The starting design is a 117-residue nanobody (VHH) modelled against a largely helical surface of a thiamine-binding protein domain-containing protein from Spizellomycetales. All structures and effects on binding described here are computed predictions, not measurements.

Target sequence: MKVVADFCLIPLGVGTSLTKYVAIVQQTLQASPHIKYLMHSCGTNIEGEWDHVMEAIKSCHTSLHTRHAVPRIHTTVRIGTRIDKDSSIQEKIDRVKSELESSSSSS

Starting binder sequence: QVQLVESGGGLVQAGDSLRLSCAASGRTSNLIDMGWFRQAPGKERERVASIVLGIGITDYADSVKGRFTISRDNAKRTLYLQMNTLKPEDTAVYYCAALTAPARLYWGQGTQVTVSS

Residues are numbered sequentially along each chain, not by an antibody scheme, and all mutations are in the binder.

The interface centres on target Arg67. Binder Asp33 in CDR1 forms a salt bridge with it, Ser50 in CDR2 hydrogen-bonds to its backbone, and Leu99 in CDR3 and framework residues Phe37 and Arg47 lie against it. Binder Asp59 pairs with target Lys20 and hydrogen-bonds to target His68. The aliphatic binder residues Ile32, Val52, Ile55 and Ile57 cover a target helix at Lys20, Ala23, Ile24, Gln27 and Thr28. In CDR3, Ala101 meets target Ala31 and Ser32, Pro102 meets target Pro33 and Glu55, and Ala103 engages target Ser59 and Thr62.

Each step mutates the best design so far, called the template, and is compared with it.

## Step 1

The Asn30Tyr/Gly35Arg/Leu53Val variant's predicted affinity is far lower than the template's. The original residues only graze target Ala31, Arg67 and Gln27, respectively, and the variant has no reliable bound pose. An arginine at position 35 could crowd and repel target Arg67, although its effect is not separated from the others.

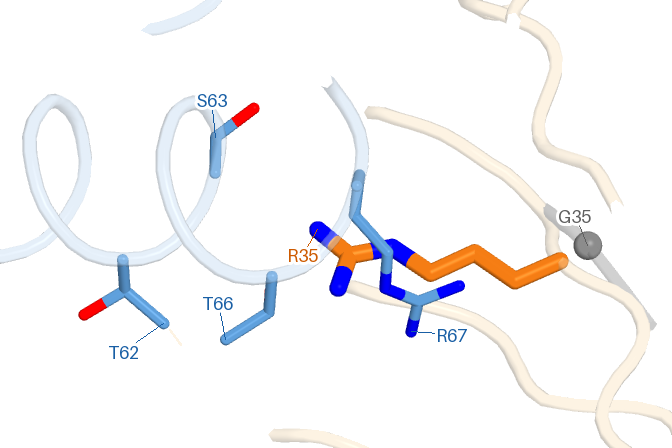
Gly35Arg, laid onto the template's pose, with the old residue in gray, the new side chain in orange and target Thr62, Ser63, Thr66 and Arg67 in blue. Throughout, dashed lines are the polar contacts of just the one model drawn; the text goes by what most predictions agree on, which may be fewer bonds.

## Step 2

Grafting Met34Asn/Ala103Tyr onto the template greatly loosens its predicted grip on the target. Binder Met34 hardly reaches target Arg67, whereas Ala103 rests on target Thr62 and makes a backbone hydrogen bond to target Ser59. The variant cannot be placed with confidence. Tyrosine may be too large so near the helix, and asparagine may disturb the nanobody core, where this methionine usually points.

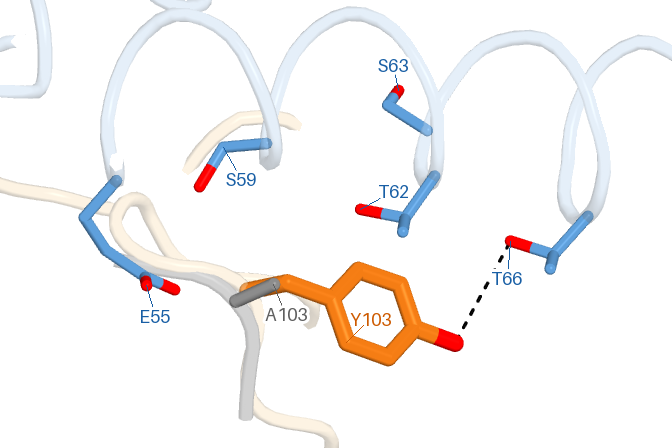
Ala103Tyr beside target Glu55, Ser59, Thr62, Ser63 and Thr66.

## Step 3

Carrying Asp33Gly/Ile57Ala/Ala101Gly, the modelled complex appears much less stable than the template's. These truncations remove the carboxylate that pairs with target Arg67, most of the side chain covering target Lys20 and Ile24, and the methyl group against target Ala31 and Ser32. No dependable pose remains, plausibly because charge pairing and packing are lost together.

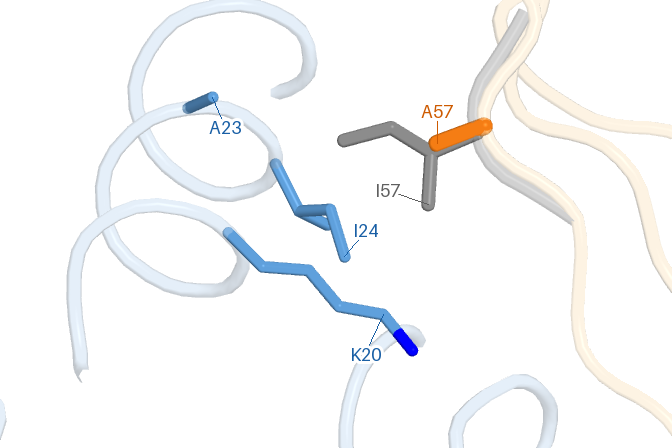
Ile57Ala, overlaid on the template's pose, with target Lys20, Ala23 and Ile24.

## Step 4

For the Asp33Tyr/Ala101Lys variant, the computed affinity declines sharply. Tyrosine cannot reproduce the salt bridge from binder Asp33 to target Arg67, and lysine introduces a charge where alanine lay against target Ala31 and Ser32. Either could be responsible, and the pose is too uncertain to show new contacts.

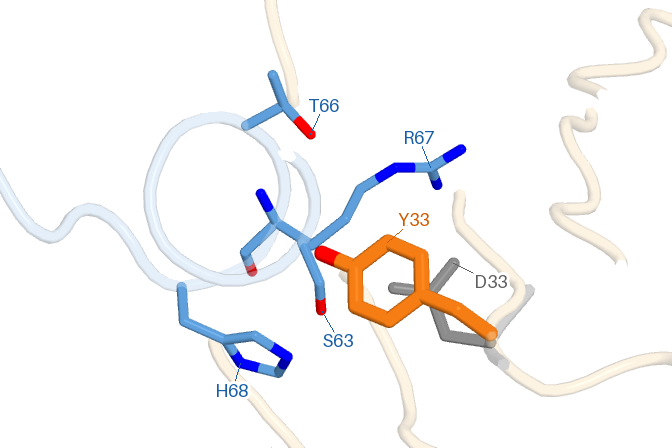
Asp33Tyr, superposed on the template's pose, near target Ser63, Thr66, Arg67 and His68.

## Step 5

Ile57Tyr/Pro102Ser is predicted to render the binder far less potent at binding the target. In the template, Ile57 lies on target Lys20 and Ile24, and Pro102 on target Pro33 and Glu55. The variant settles into no clear arrangement. An aromatic ring may fit the helix poorly, while serine offers less packing surface than proline.

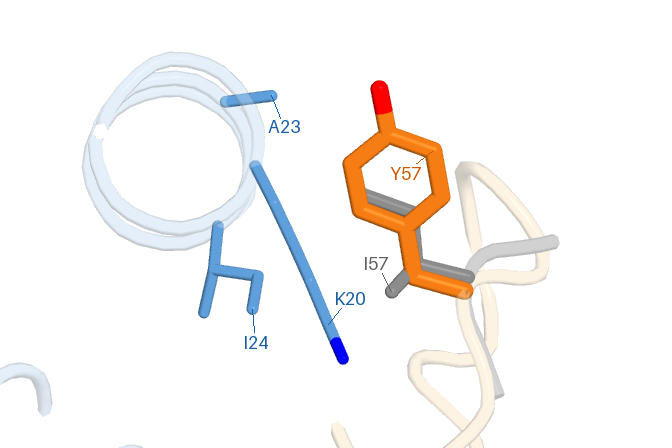
Ile57Tyr with target Lys20, Ala23 and Ile24.

## Step 6

The computed outcome of Met34Asp/Asp59Gln/Ala101Tyr is a strongly destabilized complex. Glutamine can still form hydrogen bonds but lacks the charge with which binder Asp59 holds target Lys20. The other mutations put a charge at a probable core position and a large ring beside target Ala31 and Ser32. Each is a possible cause, and no trustworthy pose emerges.

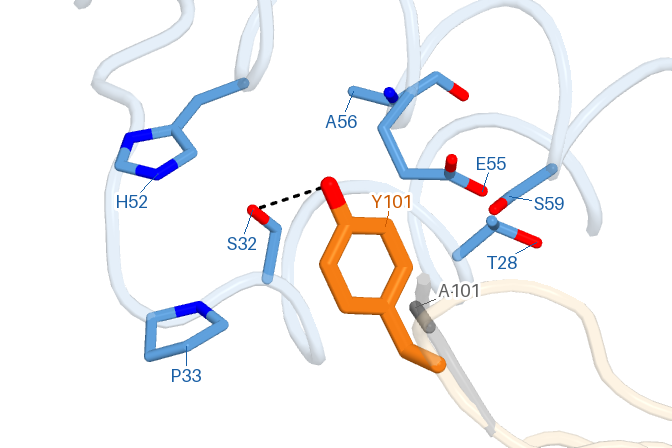
Ala101Tyr among target Thr28, Ser32, Pro33, His52, Glu55, Ala56 and Ser59.

## Step 7

The Asn30Val/Leu99Asn variant's affinity, as modelled, is much lower than the template's. Binder Asn30 only brushes target Ala31, but Leu99 sits against target Thr62, Ser63 and Arg67. Replacing this central hydrophobic side chain with an amide seems the likelier cause, although the variant's own contacts cannot be established.

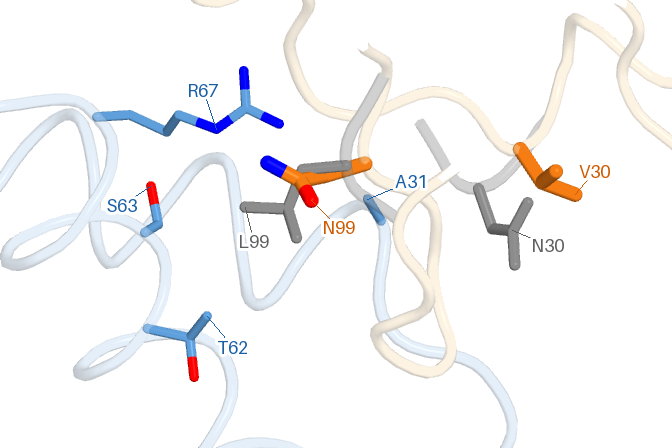
Leu99Asn and Asn30Val, laid onto the template's pose, with target Ala31, Thr62, Ser63 and Arg67.

## Step 8

Introducing Asp33Pro/Gly54Asn/Ala101Leu into the template is expected to loosen its grip severely. Proline removes the charge facing target Arg67 and constrains the CDR1 backbone. Binder Gly54, which only skims target Gln27, may matter for the CDR2 turn, and leucine adds branched bulk near target Ala31 and Ser32. Without a credible pose, these explanations remain tentative.

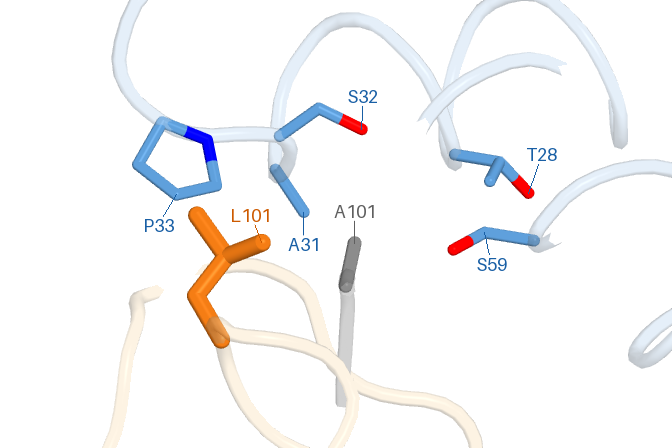
Ala101Leu, overlaid on the template's pose, with target Thr28, Ala31, Ser32, Pro33 and Ser59.

## Step 9

With Asp59Thr/Ala103Tyr, the predicted complex appears far less stable than the template's. Threonine is neutral and probably too short to stand in for aspartate between target Lys20 and His68. Tyrosine again replaces the small residue next to target Ser59 and Thr62. As in step 2, the binding mode is unresolved and the tyrosine is not tested alone.

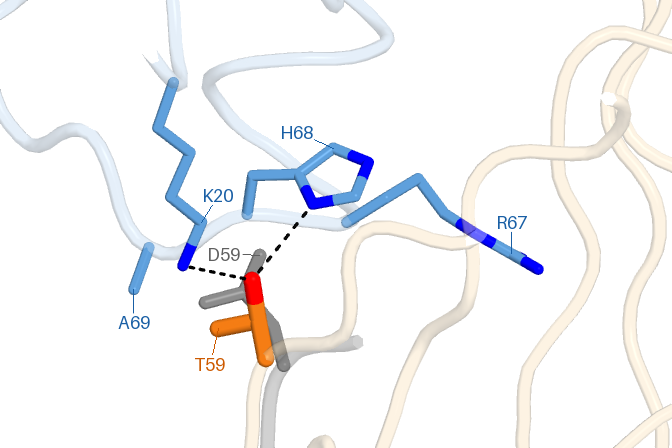
Asp59Thr near target Lys20, Arg67, His68 and Ala69.

## Step 10

For the Ile57Tyr/Ala98Gln variant, predicted affinity falls steeply. Binder Ala98 makes only marginal contact with target Arg67, and glutamine may crowd that site. Tyrosine again replaces the isoleucine on target Lys20 and Ile24, and again no firm pose results, which suggests, without proving, that the ring is unsuitable there.

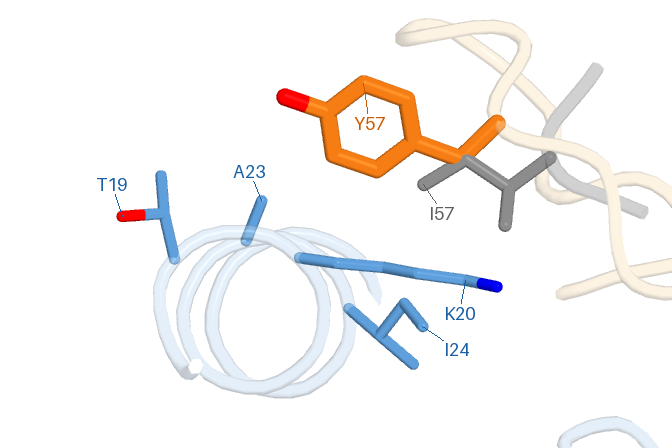
Ile57Tyr beside target Thr19, Lys20, Ala23 and Ile24.

## Step 11

Ser50Thr/Leu53Phe/Asp59Ile makes the nanobody a much weaker binder in the prediction. Isoleucine can supply neither the salt bridge to target Lys20 nor the hydrogen bond to target His68. Threonine keeps a hydroxyl but adds a methyl group next to target Arg67, and phenylalanine enlarges a residue that scarcely meets target Gln27. The variant's placement is uncertain, and the starting design remains the template.

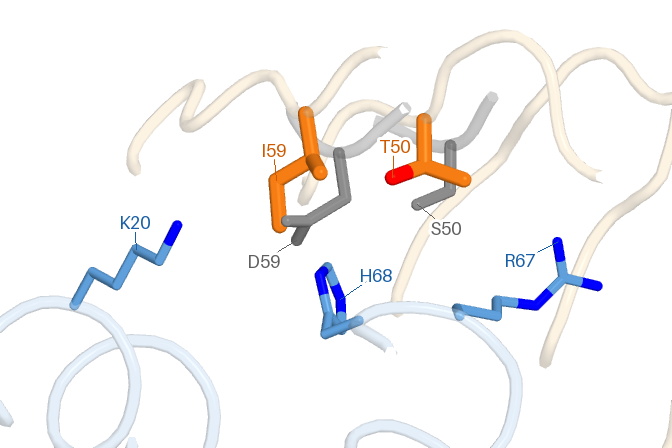
Asp59Ile and Ser50Thr with target Lys20, Arg67 and His68.

## Step 12

The predicted outcome of Ile57Leu/Pro102Arg/Leu105Asp is a more stable complex, and this variant becomes the template. Binder Arg102 exchanges proline's packing on target Pro33 and Glu55 for a salt bridge to that glutamate, plus packing and a hydrogen bond with target His52. Binder Asp105 forms a salt bridge with target Arg67, which leucine hardly reached. Binder Leu57 keeps contact with target Lys20 but not Ile24.

Elsewhere in the binder, Asp33 loses its salt bridge to target Arg67 and gains a hydrogen bond to target His68, while Leu99 no longer lies against that arginine. Binder Ala101 gains a backbone hydrogen bond to target Ser59, and Ala103 shifts its packing from target Thr62 to Lys58. The new charge pairs may outweigh the losses, but no single mutation can be credited.

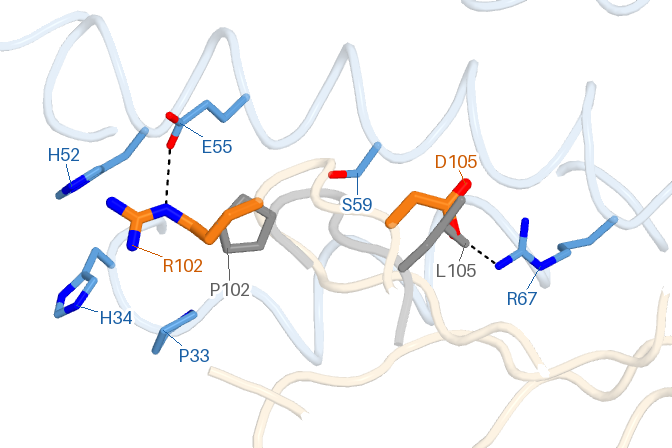
Pro102Arg and Leu105Asp with target Pro33, His34, His52, Glu55, Ser59 and Arg67.

## Step 13

The Leu53Ile/Ala101Met variant's computed affinity is lower than that of the new template, which is retained. Binder position 53 stays at the fringe of target Gln27. Binder Met101 keeps alanine's contacts and adds target Pro33. Binder Asp33 recovers its salt bridge with target Arg67 but loses a hydrogen bond to target Ser63, and binder Arg102 and Ala103 gain packing on target Glu55 and Thr62, respectively. These contacts do not readily explain the decline.

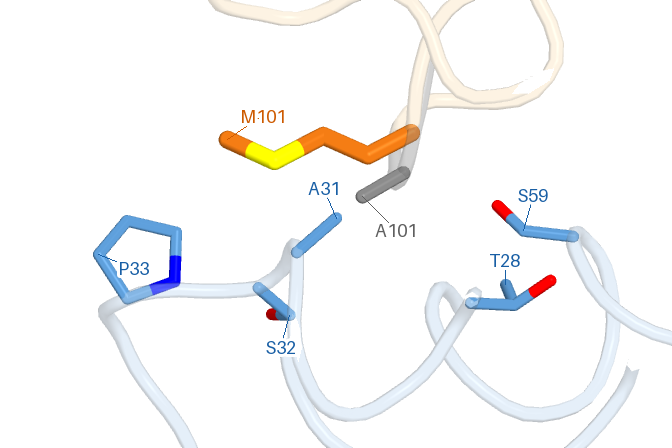
Ala101Met beside target Thr28, Ala31, Ser32, Pro33 and Ser59.

## Step 14

Grafting Asp59Ser/Ala101Phe onto the template greatly weakens its modelled hold on the target. Serine gives up the charge that pairs with target Lys20 and may not reach target His68. Phenylalanine puts a rigid ring where alanine adjoined target Ala31, Ser32 and Ser59. Either could account for the absence of a convincing pose.

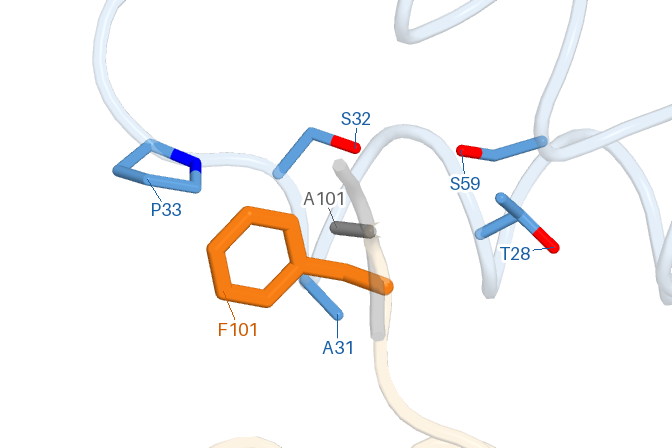
Ala101Phe near target Thr28, Ala31, Ser32, Pro33 and Ser59.

## Step 15

Carrying Ala101Met/Arg102Pro, the computed complex appears more stable than the template's, and both mutations are carried forward. Binder Met101 now spans from target Ala31 and Ser32 to Ala56 and Ser59, although the backbone hydrogen bond at this position is lost. The restored Pro102 rests on target Glu55, giving up arginine's salt bridge and its contacts with target His52.

Binder Asp33 regains its salt bridge to target Arg67 and loses its hydrogen bond to target Ser63. Binder Leu99 trades target Thr62 for Arg67, and binder Ala103 trades target Lys58 for Thr62. Comparison with step 13 suggests that methionine reaches target Ala56 more easily with proline as its neighbour, though the two variants also differ at position 53.

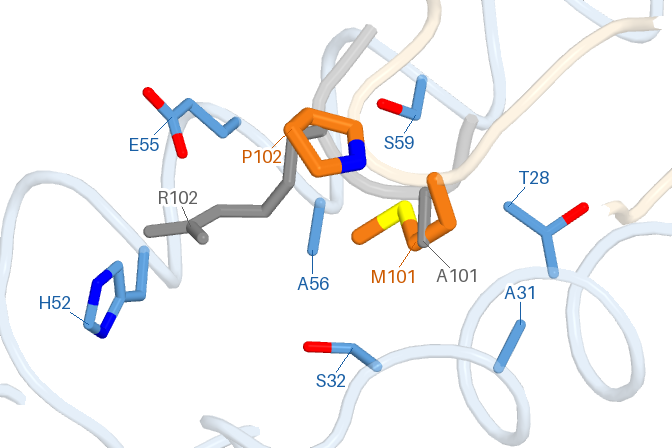
Ala101Met and Arg102Pro among target Thr28, Ala31, Ser32, His52, Glu55, Ala56 and Ser59.

## Step 16

For the Leu57Ile/Asp105Pro variant, predicted affinity improves, making it the new template. Binder Ile57 recovers the contact with target Ile24 while keeping Lys20, so its branching may suit this helix better than leucine's. Binder Pro105 only grazes target Arg67, so the design improves despite losing a salt bridge. That bridge may be redundant while binder Asp33 pairs with the same arginine, and proline may stiffen CDR3, but the two mutations are not separated.

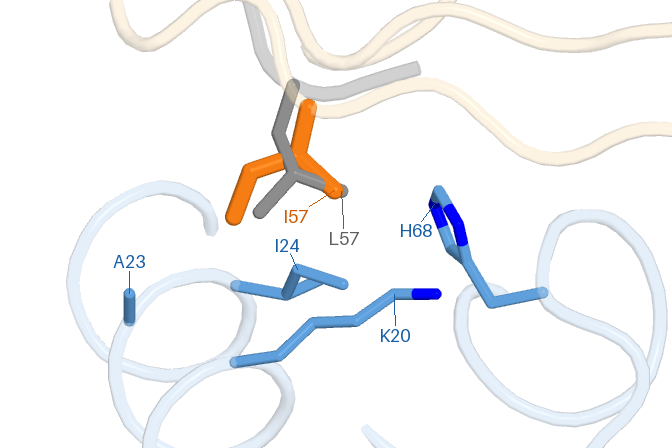
Leu57Ile with target Lys20, Ala23, Ile24 and His68.

## Step 17

Asp33His/Ser50Thr is expected to render the binder far less potent at binding, and the template is unchanged. Histidine removes the carboxylate that engages both target Arg67 and His68, while threonine's extra methyl group may disturb the hydrogen bond to that arginine's backbone. Both mutations affect the same site, and no well-defined pose is found.

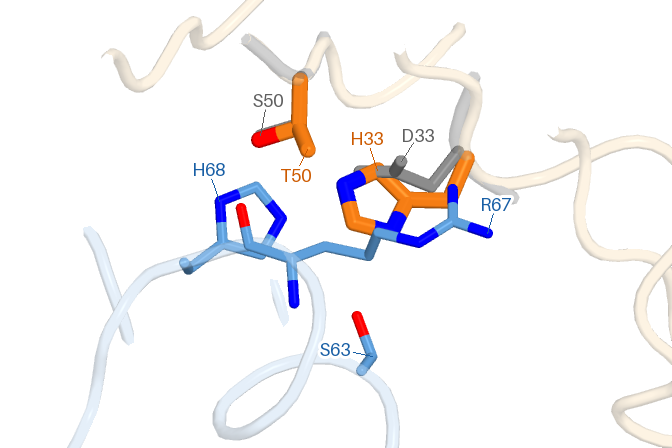
Asp33His and Ser50Thr, superposed on the template's pose, with target Ser63, Arg67 and His68.

## Step 18

The modelled outcome of Ser50Thr/Leu99Thr is a greatly destabilized complex, so neither mutation is kept. In the template, both residues lie against target Arg67, and Leu99 also meets target Ser63. Threonine may be too bulky at position 50 and too short and polar at position 99, although the variant's geometry is too doubtful to confirm either.

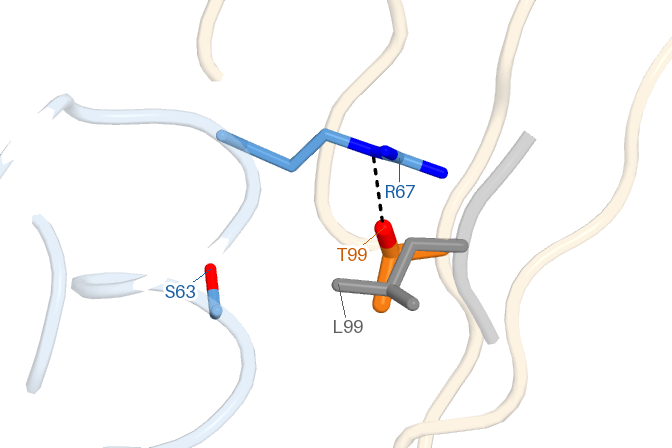
Leu99Thr beside target Ser63 and Arg67.

## The best design and what the target favors

The best design is the variant from step 16: QVQLVESGGGLVQAGDSLRLSCAASGRTSNLIDMGWFRQAPGKERERVASIVLGIGITDYADSVKGRFTISRDNAKRTLYLQMNTLKPEDTAVYYCAALTMPARPYWGQGTQVTVSS

It differs from the start only by Ala101Met/Leu105Pro, because positions 57 and 102 return to their original residues. Its predicted binding is far better than the starting design's, and its interface is modelled with moderate confidence.

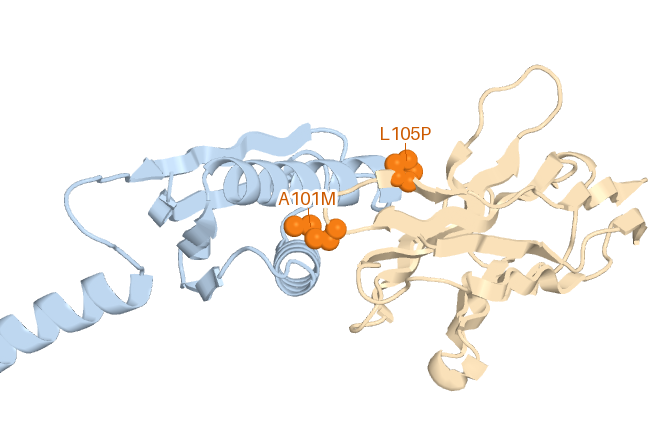
The whole final complex, with the target in pale blue, the binder in pale orange and the side chains from Ala101Met/Leu105Pro as orange spheres.

The predictions favor a binder that surrounds target Arg67, using a carboxylate at Asp33, a small hydroxyl side chain at Ser50, a backbone hydrogen bond from Ala98 and packing from Phe37, Arg47 and Leu99. They favor a second carboxylate, binder Asp59, for target Lys20 and His68. Aliphatic side chains at binder positions 32, 52, 55 and 57 cover the target helix from Lys20 to Thr28, with isoleucine at 57 apparently preferred and leucine tolerated.

In CDR3, the favored combination is a flexible, unbranched Met101 reaching target Ala56 and Ser59, followed by Pro102 and a small Ala103, with proline at 105. Additional salt bridges from positions 102 and 105 are accommodated but appear dispensable.

The predictions disfavor variants that remove either aspartate, make position 34 or 99 polar, enlarge position 35, 50 or 98, or place aromatic rings at 57, 101 or 103. All of these mutations occur alongside others, so the cautions are firmest where the pattern recurs with different partners, as it does for binder Asp33 and Asp59.